# Reading a minibinder's interface with TusD

## The covered surface

The binder covers a patch of bacterial TusD, a sulfurtransferase complex subunit, made of a helix face and a neighbouring strand near the end of the chain. The binder is a 92-residue miniprotein that meets this patch mainly with its helix 2 and strand 4.

Target sequence: MRLTILVQCPPQAYSDSLNALNFSAAALKRGHSIDKVFFYGDGVYTAGAQTAAAQDDKSVSELWQNFIEENSIDALVCISSATQRGIIDDERFSRTNTNNMTCLPCYRIAGLGELIDAYQQGHRLIQFH

Starting binder: GFHLKGSFSFDELLEFLRKYIGDEDVQFIKEILEEHYEDNGVDIDEVIISVEIRLISKDEDTGEAFIKITIYDSDPDDESGFEFSMISPLKQ

This is the structural model for those sequences.
């Protein structure tokens, strides 16, 4: 089965975010494929290149980063959600020194068109709130 | 609109889902639930699983309908909480 995983829960919702990660890992273990993991709403904070000050947030965000990199997951961050929350692509603001929160390199910023494309390709959409 | 709720044993849940979604989607849910409870050392034959089904969309041109299936552990004492939603075509 080909899956697209939608993550709305922020990393601060530790149990919910960890549930989404564990589900995704179980799906790969059972031989399914993950086409995309799409973070939107408060979920976009998962992709932030934050300082180590938020210990619990860092732990879940690190687990997601490791999972994405180890499995070569196409991990997306909703552009409108990211903009509203101050998560930015370094390339769009390379001329400024305001790096309050930047997107980790393993993520890419994208619009909702990517979800529509996955849906039209017959992928199963799995959502975590 | 269309909205169903229920709580089932594992086998009853699978039988219930077969009324609404295709065999591939039922098998996927079966495998994921088996993996989850195995990883937590829980006997899946002892659990009660809650399900909610809602209509998401219906294509007026083709008549195809899509449902959102939310599956979650109904045990209120389990702090490790298990919940996910799946968008699936409604079975004819």
């Amino acid at each position: 089965m080909r899956l697209t995983i939608l993550v709305q829960c922020p990393p601060q919702a530790y149990s919910d975010s960890l549930n989404a990660l564990n589900f995704s890992a179980a799906a790969l273990k059972r031989g399914h494929s993950i086409d995309k993991v799409f973070f939107y709403g408060d979920g976009v904070y998962t992709a932030g290149a934050q300082t180590a000050a938020a210990q619990d947030d860092k732990s879940v965000s690190e687990l997601w980063q490791n999972f994405i990199e180890e499995n070569s997951i196409d991990a997306l961050v909703c552009i409108s959600s990211a903009t509203q929350r101050g998560i930015i692509d370094d390339e769009r603001f390379s001329r400024t020194n305001t790096n309050n929160m930047t997107c980790l390199p393993c993520y890419r910023i994208a619009g909702l068109g990517e979800l529509i494309d996955a849906y039209q390709q017959g992928h199963r959409l799995i959502q975590f709130h | 609109g269309f909205h169903l709720k229920g709580s089932f044993s594992f086998d009853e849940l699978l039988e219930f889902l077969r009324k609404y979604i295709g065999d591939e989607d039922v098998q996927f849910i079966k495998e994921i639930l088996e993996e989850h409870y195995e990883d937590n050392g829980v006997d899946i034959d002892e659990v009660i699983i809650s399900v909610e089904i809602r209509l998401i969309s219906k294509d007026e041109d083709t008549g195809e309908a899509f449902i959102k299936i939310t599956i979650y552990d109904s045990d209120p004492d389990d702090e490790s909480g298990f919940e996910f939603s799946m968008i699936s075509p409604l079975k004819q």

Nothing here is measured in a lab: the structures and the effect of every change are computed predictions. Each mutant is made from, and compared with, the best design so far, called the incumbent.

## The strand pairing and the helix face

Q: Is predicted binding lower or higher after E24K, S85V and M86R?

A: Much lower, and no reliable pose emerges. In the incumbent, Glu24 touches the target's Met1, Ser85 pairs backbones with its Gln127, and Met86 packs against its Met1, Arg124 and Ile126. Two new positive charges near the target's Arg124 and amino terminus may be unwelcome, but no change is tested alone.

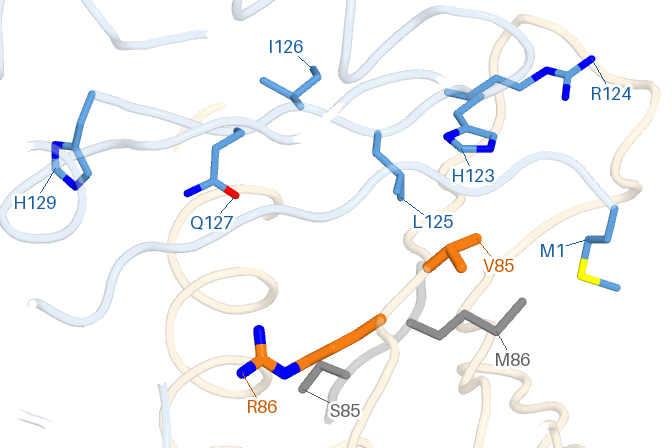
M86R and S85V near the target's Met1, Arg124, Ile126 and Gln127, with old side chains gray, new ones orange and target residues blue. In every panel, a dashed line is a polar contact in that particular model; only those that persist from model to model count as bonds in the text.

Q: Does I32V make the binder stick better in the model?

A: No, predicted binding is worse, and the placement becomes uncertain. The binder's Ile32 rests on the target's Phe23, Ala26 and Ala27. Valine is one carbon smaller and may, in this background, fill that nonpolar patch less well.

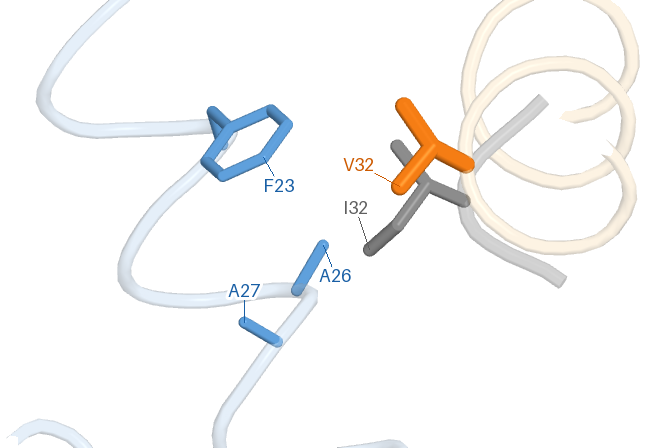
I32V beside the target's Phe23, Ala26 and Ala27.

Q: True or false: with E35Q and D61E, the binder is predicted to bind less well than the incumbent.

A: False; it is predicted to bind better, and both changes are kept. The binder's Gln35 gives up the glutamate's salt bridge to the target's Lys29 but lies against Ala26, Lys29 and now Arg30. The binder's Glu34 and Asp39 gain salt bridges to Arg30 and Lys29 respectively, and its Phe28 reaches the target's Ile126, while its Ile32 and Pro89 each lose a contact. Position 61, in a binder loop, stays free of the target. Neutral glutamine may let its acidic neighbours take over the charge pairing, though this mutant cannot separate the two changes.

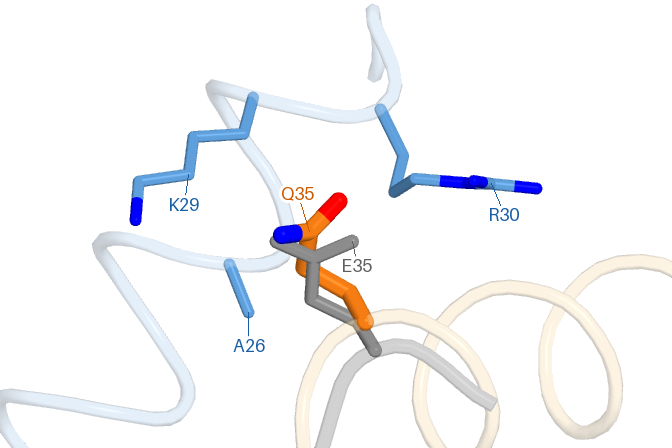
E35Q beside the target's Ala26, Lys29 and Arg30.

## Strand 2, outside the contact area

Q: Does the D59N mutant lose or gain predicted affinity?

A: It gains, and becomes the incumbent. Neither aspartate nor asparagine at this binder position touches the target consistently. The change removes a negative charge, but the contacts do not explain the gain.

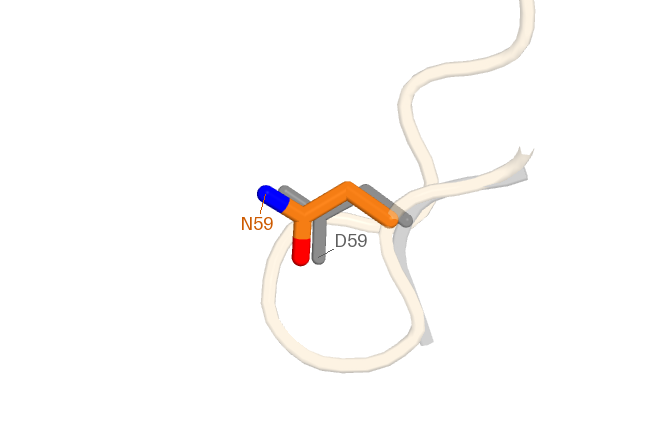
D59N, with no target residue close enough to be drawn.

## Along helix 2

Q: What happens to predicted binding with H36F?

A: It gets weaker. The binder's His36 has no lasting contact, whereas Phe36 packs against the target's Asn22 and Phe23. Meanwhile, on the binder's strand 4, Glu83, Met86 and Ile87 lose contacts with the target's Asn19, Met1 and Leu125 respectively. The new ring may gain its place by nudging that strand aside.

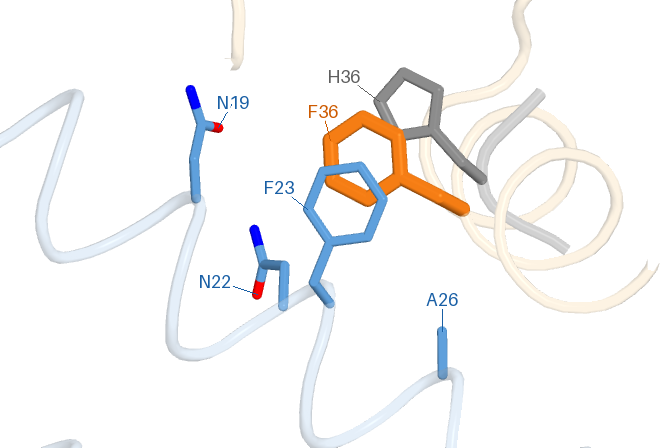
H36F near the target's Asn19, Asn22, Phe23 and Ala26.

Q: Does I32V hurt or help predicted binding in the present incumbent?

A: It hurts. The binder's Val32 touches the target's Phe23 and Ala27, just as isoleucine does. A looser fit is possible here, but the unchanged partners leave the loss unexplained.

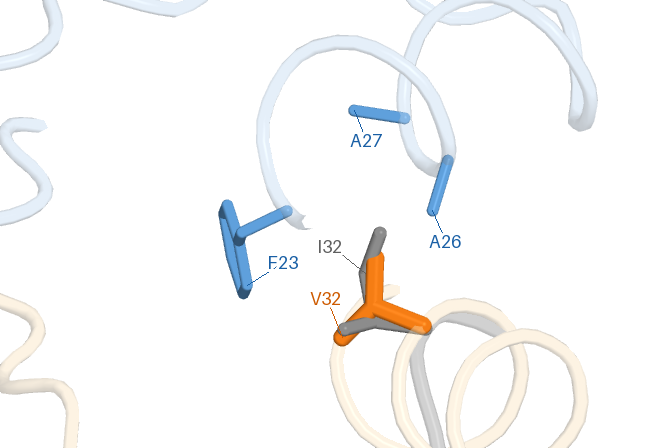
I32V against the target's Phe23, Ala26 and Ala27.

Q: Is modelled binding lower or higher after Q35L and F66L?

A: Far lower, with no dependable pose. The binder's Gln35 lies against the target's Ala26, Lys29 and Arg30, and its Phe66, on strand 3, against Tyr119. Leucine brings no polar group to the basic pair and no ring to the tyrosine; either change could be responsible.

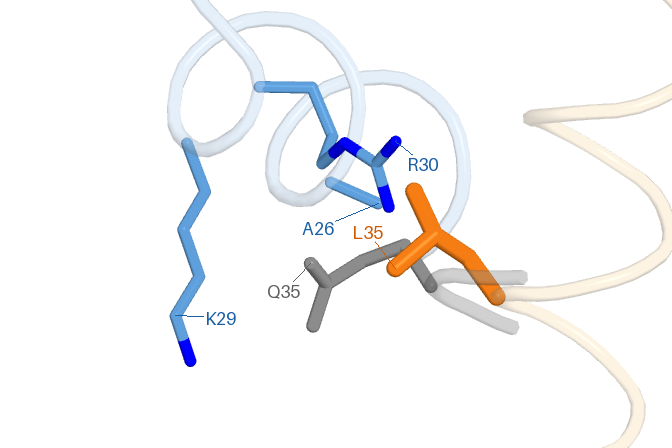
Q35L beside the target's Ala26, Lys29 and Arg30.

## Strand 4 and the polar rim

Q: Are E31W and S85D expected to make the binder stick better?

A: No, predicted binding is much worse, and the model cannot place the binder with confidence. The binder's Glu31 packs on the target's Arg30 and hydrogen-bonds to its His32, a role bulky tryptophan is unlikely to fill. Aspartate, a poor strand former, could also unsettle the backbone pairing of the binder's Ser85 with the target's Gln127.

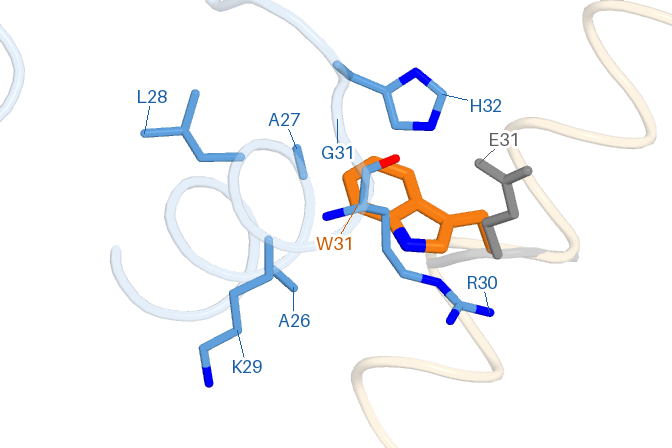
E31W, laid onto the earlier design's pose, near the target's Lys29, Arg30 and His32.

Q: True or false: with E31R and I87F, predicted binding falls below the incumbent's.

A: True, by a wide margin, and no pose is convincing. Arginine replaces the binder's Glu31 with a positive charge beside the target's Arg30. The binder's Ile87 both packs on and pairs backbones with the target's Leu125, where phenylalanine may be too large. Their separate effects are unknown.

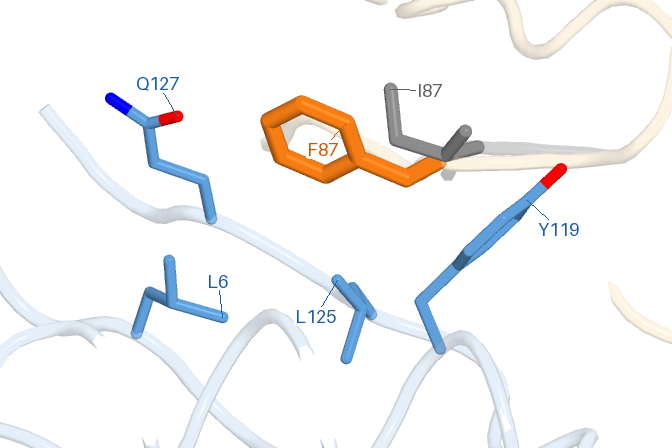
I87F near the target's Leu6, Tyr119, Leu125 and Gln127.

Q: Does the mutant with F82K, E83T and P89W lose or gain predicted affinity?

A: It loses a great deal, along with any well-defined pose. The binder's Phe82 only grazes the target's Asn19, Glu83 makes a backbone hydrogen bond to that residue, and Pro89 rests on the target's Arg124. Both ends of strand 4 change at once, so the loss cannot be pinned on either.

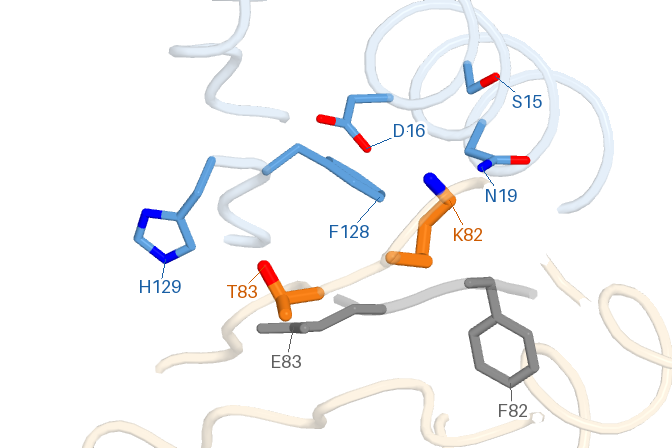
E83T and F82K near the target's Asp16, Asn19, Phe128 and His129.

Q: What happens to modelled binding with E24L, E34Y and F66W?

A: It gets far weaker. The binder's Leu24 hardly reaches the target's Met1, and Tyr34 offers nothing in place of the salt bridge to Arg30. The binder's Trp66 still meets the target's Tyr119, but its Gln35 loses Lys29 and Arg30, and its Asp39 loses Lys29. Disruption around this basic pair is a plausible cause, though no single change is isolated.

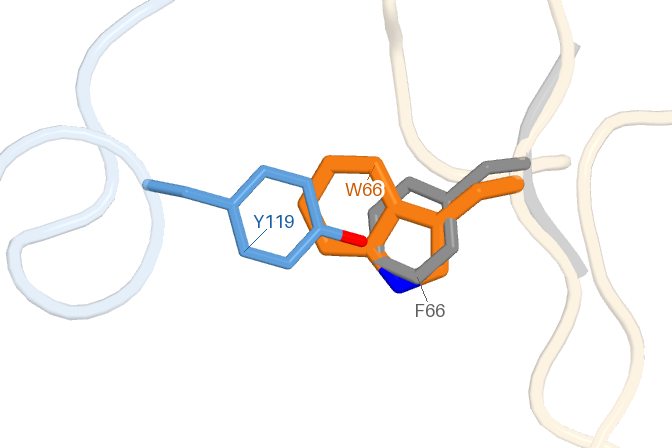
F66W beside the target's Tyr119.

Q: Do E24D, Q35L and K68Y together hurt or help predicted binding?

A: They hurt badly, leaving the pose unresolved. Aspartate shortens the binder side chain that touches the target's Met1, leucine removes the amide beside its Lys29 and Arg30, and tyrosine replaces the lysine that hydrogen-bonds to its Gln127. Both Q35L mutants fare poorly, but each carries other changes.

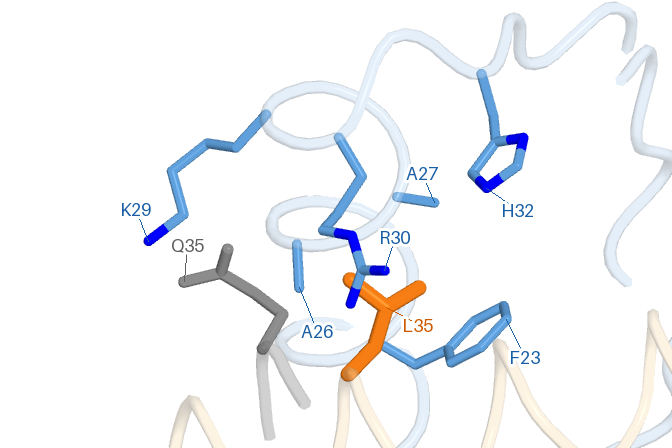
Q35L near the target's Phe23, Ala26, Lys29 and Arg30.

Q: Is predicted binding lower or higher after E83I?

A: Much lower. The backbone hydrogen bond from the binder's position 83 to the target's Asn19 disappears, and Ile83 merely brushes the target's Phe128. The binder's Phe82 gains contacts with Phe128 and His129, while its helix 2 loses packing on the target's Ala27, Lys29 and Arg30. Isoleucine has the same backbone atoms as glutamate, so it probably acts indirectly, by shifting how the binder sits.

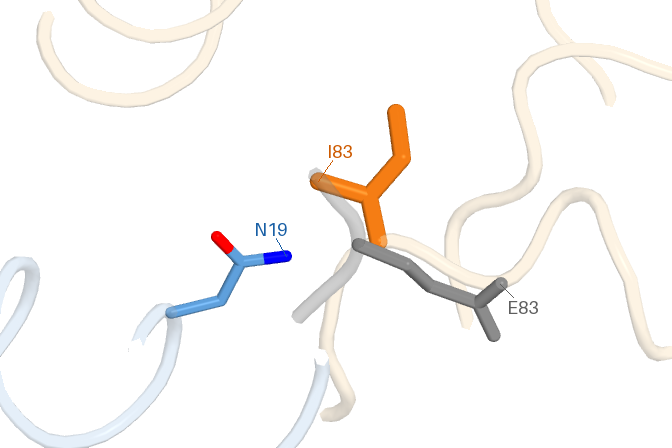
E83I beside the target's Asn19.

## The nonpolar contacts and their borders

Q: Do I32V, F66I and S88A make the binder stick better in the model?

A: Yes, predicted binding improves greatly, and all three are carried forward. The binder's Val32 keeps the target's Phe23 and Ala27, and Ile66 keeps Tyr119. Its Ala88 skims Tyr119 as well as Arg124, and its Met86 loses the target's Met1. These small shifts do not explain so large a gain. Since I32V alone is unfavorable twice, the benefit probably comes from the other changes or from the combination.

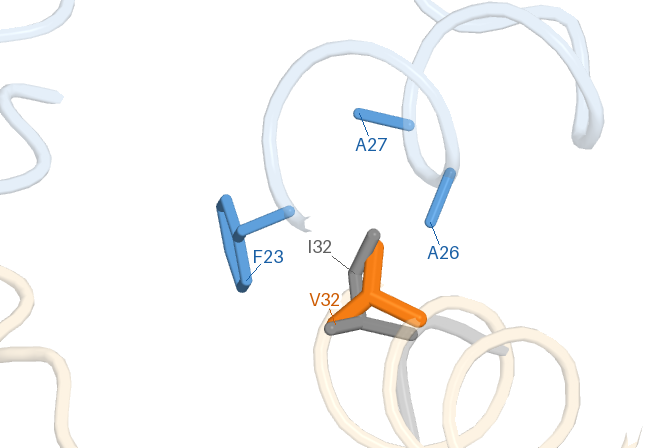
I32V facing the target's Phe23, Ala26 and Ala27.

Q: True or false: with M86I, the binder is no longer predicted to bind as well as the incumbent.

A: False; predicted binding is about the same, and the incumbent stays. Like methionine, the binder's Ile86 packs on the target's Arg124 and Ile126. The binder's Ala88 gains packing on Arg124 as its Pro89 loses it, and its Phe84 loses Ile126. Either medium-sized nonpolar side chain appears to serve.

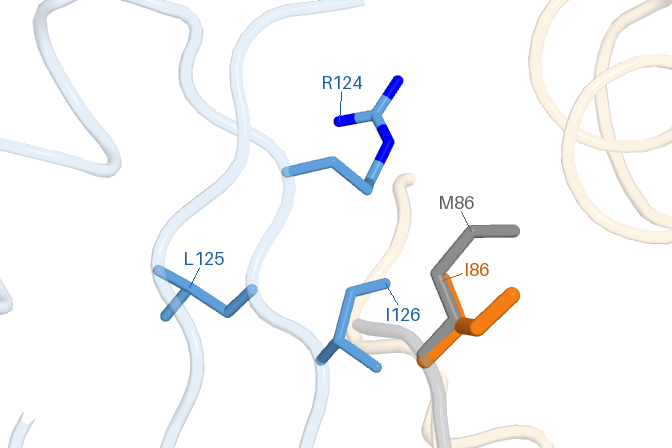
M86I beside the target's Arg124, Leu125 and Ile126.

Q: Does the Q35E mutant lose or gain predicted affinity?

A: It loses heavily. The binder's Glu35 keeps the target's Ala26 and forms a salt bridge with Arg30, but no longer packs on Lys29. The binder's Glu31 and Glu34 lose their hold on Arg30, and its Val32 loses the target's Ala27. An extra acid may compete with its neighbours for one arginine. This lone reversal supports glutamine's part in the earlier gain from E35Q and D61E.

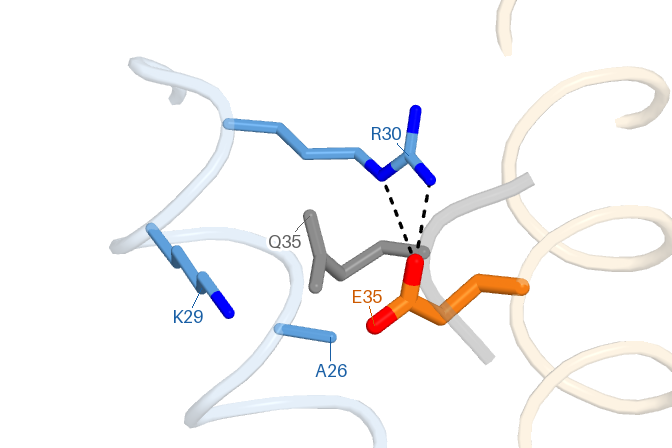
Q35E beside the target's Ala26, Lys29 and Arg30.

Q: What happens to predicted binding with E31L, E34Y and A88M?

A: It weakens sharply, and no trustworthy pose remains. The binder gives up both glutamates that meet the target's Arg30, one of which also hydrogen-bonds to its His32. Methionine adds bulk where the binder's Ala88 lightly touches the target's Tyr119 and Arg124. Losing the acids is a likely contributor, though untested alone.

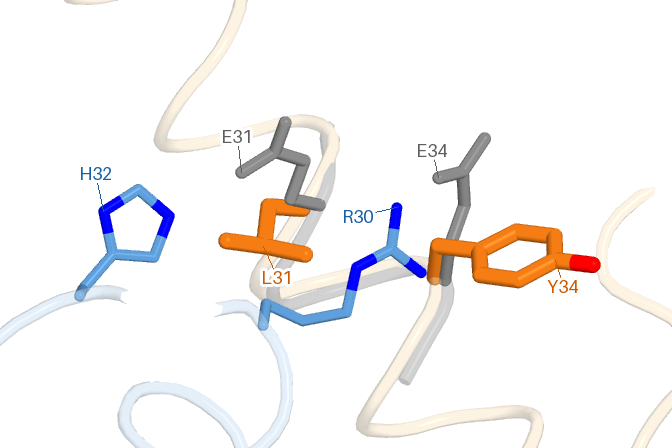
E31L and E34Y, laid onto the earlier design's pose, near the target's Arg30 and His32.

## The whole interface

The best design carries I32V, E35Q, D59N, D61E, F66I and S88A. It is predicted to bind far better than the start, with a confidently modelled interface.

Final binder: GFHLKGSFSFDELLEFLRKYIGDEDVQFIKEVLEQHYEDNGVDIDEVIISVEIRLISKNEETGEAIIKITIYDSDPDDESGFEFSMIAPLKQ

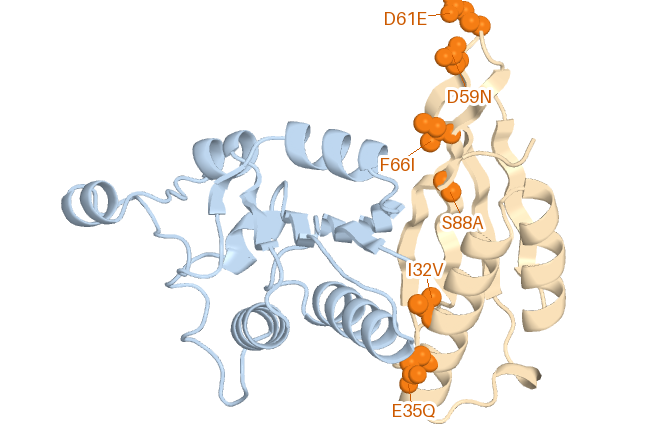
The final complex, with the target pale blue, the binder pale orange and side chains that differ from the start as orange spheres.

The predictions favor a nonpolar centre, with the binder's Phe28, Val32 and Phe84 around the target's Phe23, and methionine or isoleucine at binder position 86 against the target's Ile126. Valine at 32 is supported only alongside the binder's Ile66, which meets the target's Tyr119, and its small Ala88. Phe28 and Phe84 are never varied, so their role rests on contacts alone.

The favored designs also keep the binder's Ser85 and Ile87 paired by backbone with the target's Gln127 and Leu125, its Glu83 at Asn19, and its Lys68 hydrogen-bonded to Gln127. At the rim, the binder's Asp25 faces the target's Arg124, Glu31 and Glu34 face Arg30, and Asp39 faces Lys29, with neutral, polar glutamine at binder position 35.

The clearest things to avoid in the binder are glutamate at 35, isoleucine at 83 and phenylalanine at 36, each of which makes a new contact yet lowers predicted binding. Replacing the rim's acids with nonpolar, aromatic or positive side chains also looks unfavorable, though that evidence comes only from combined changes.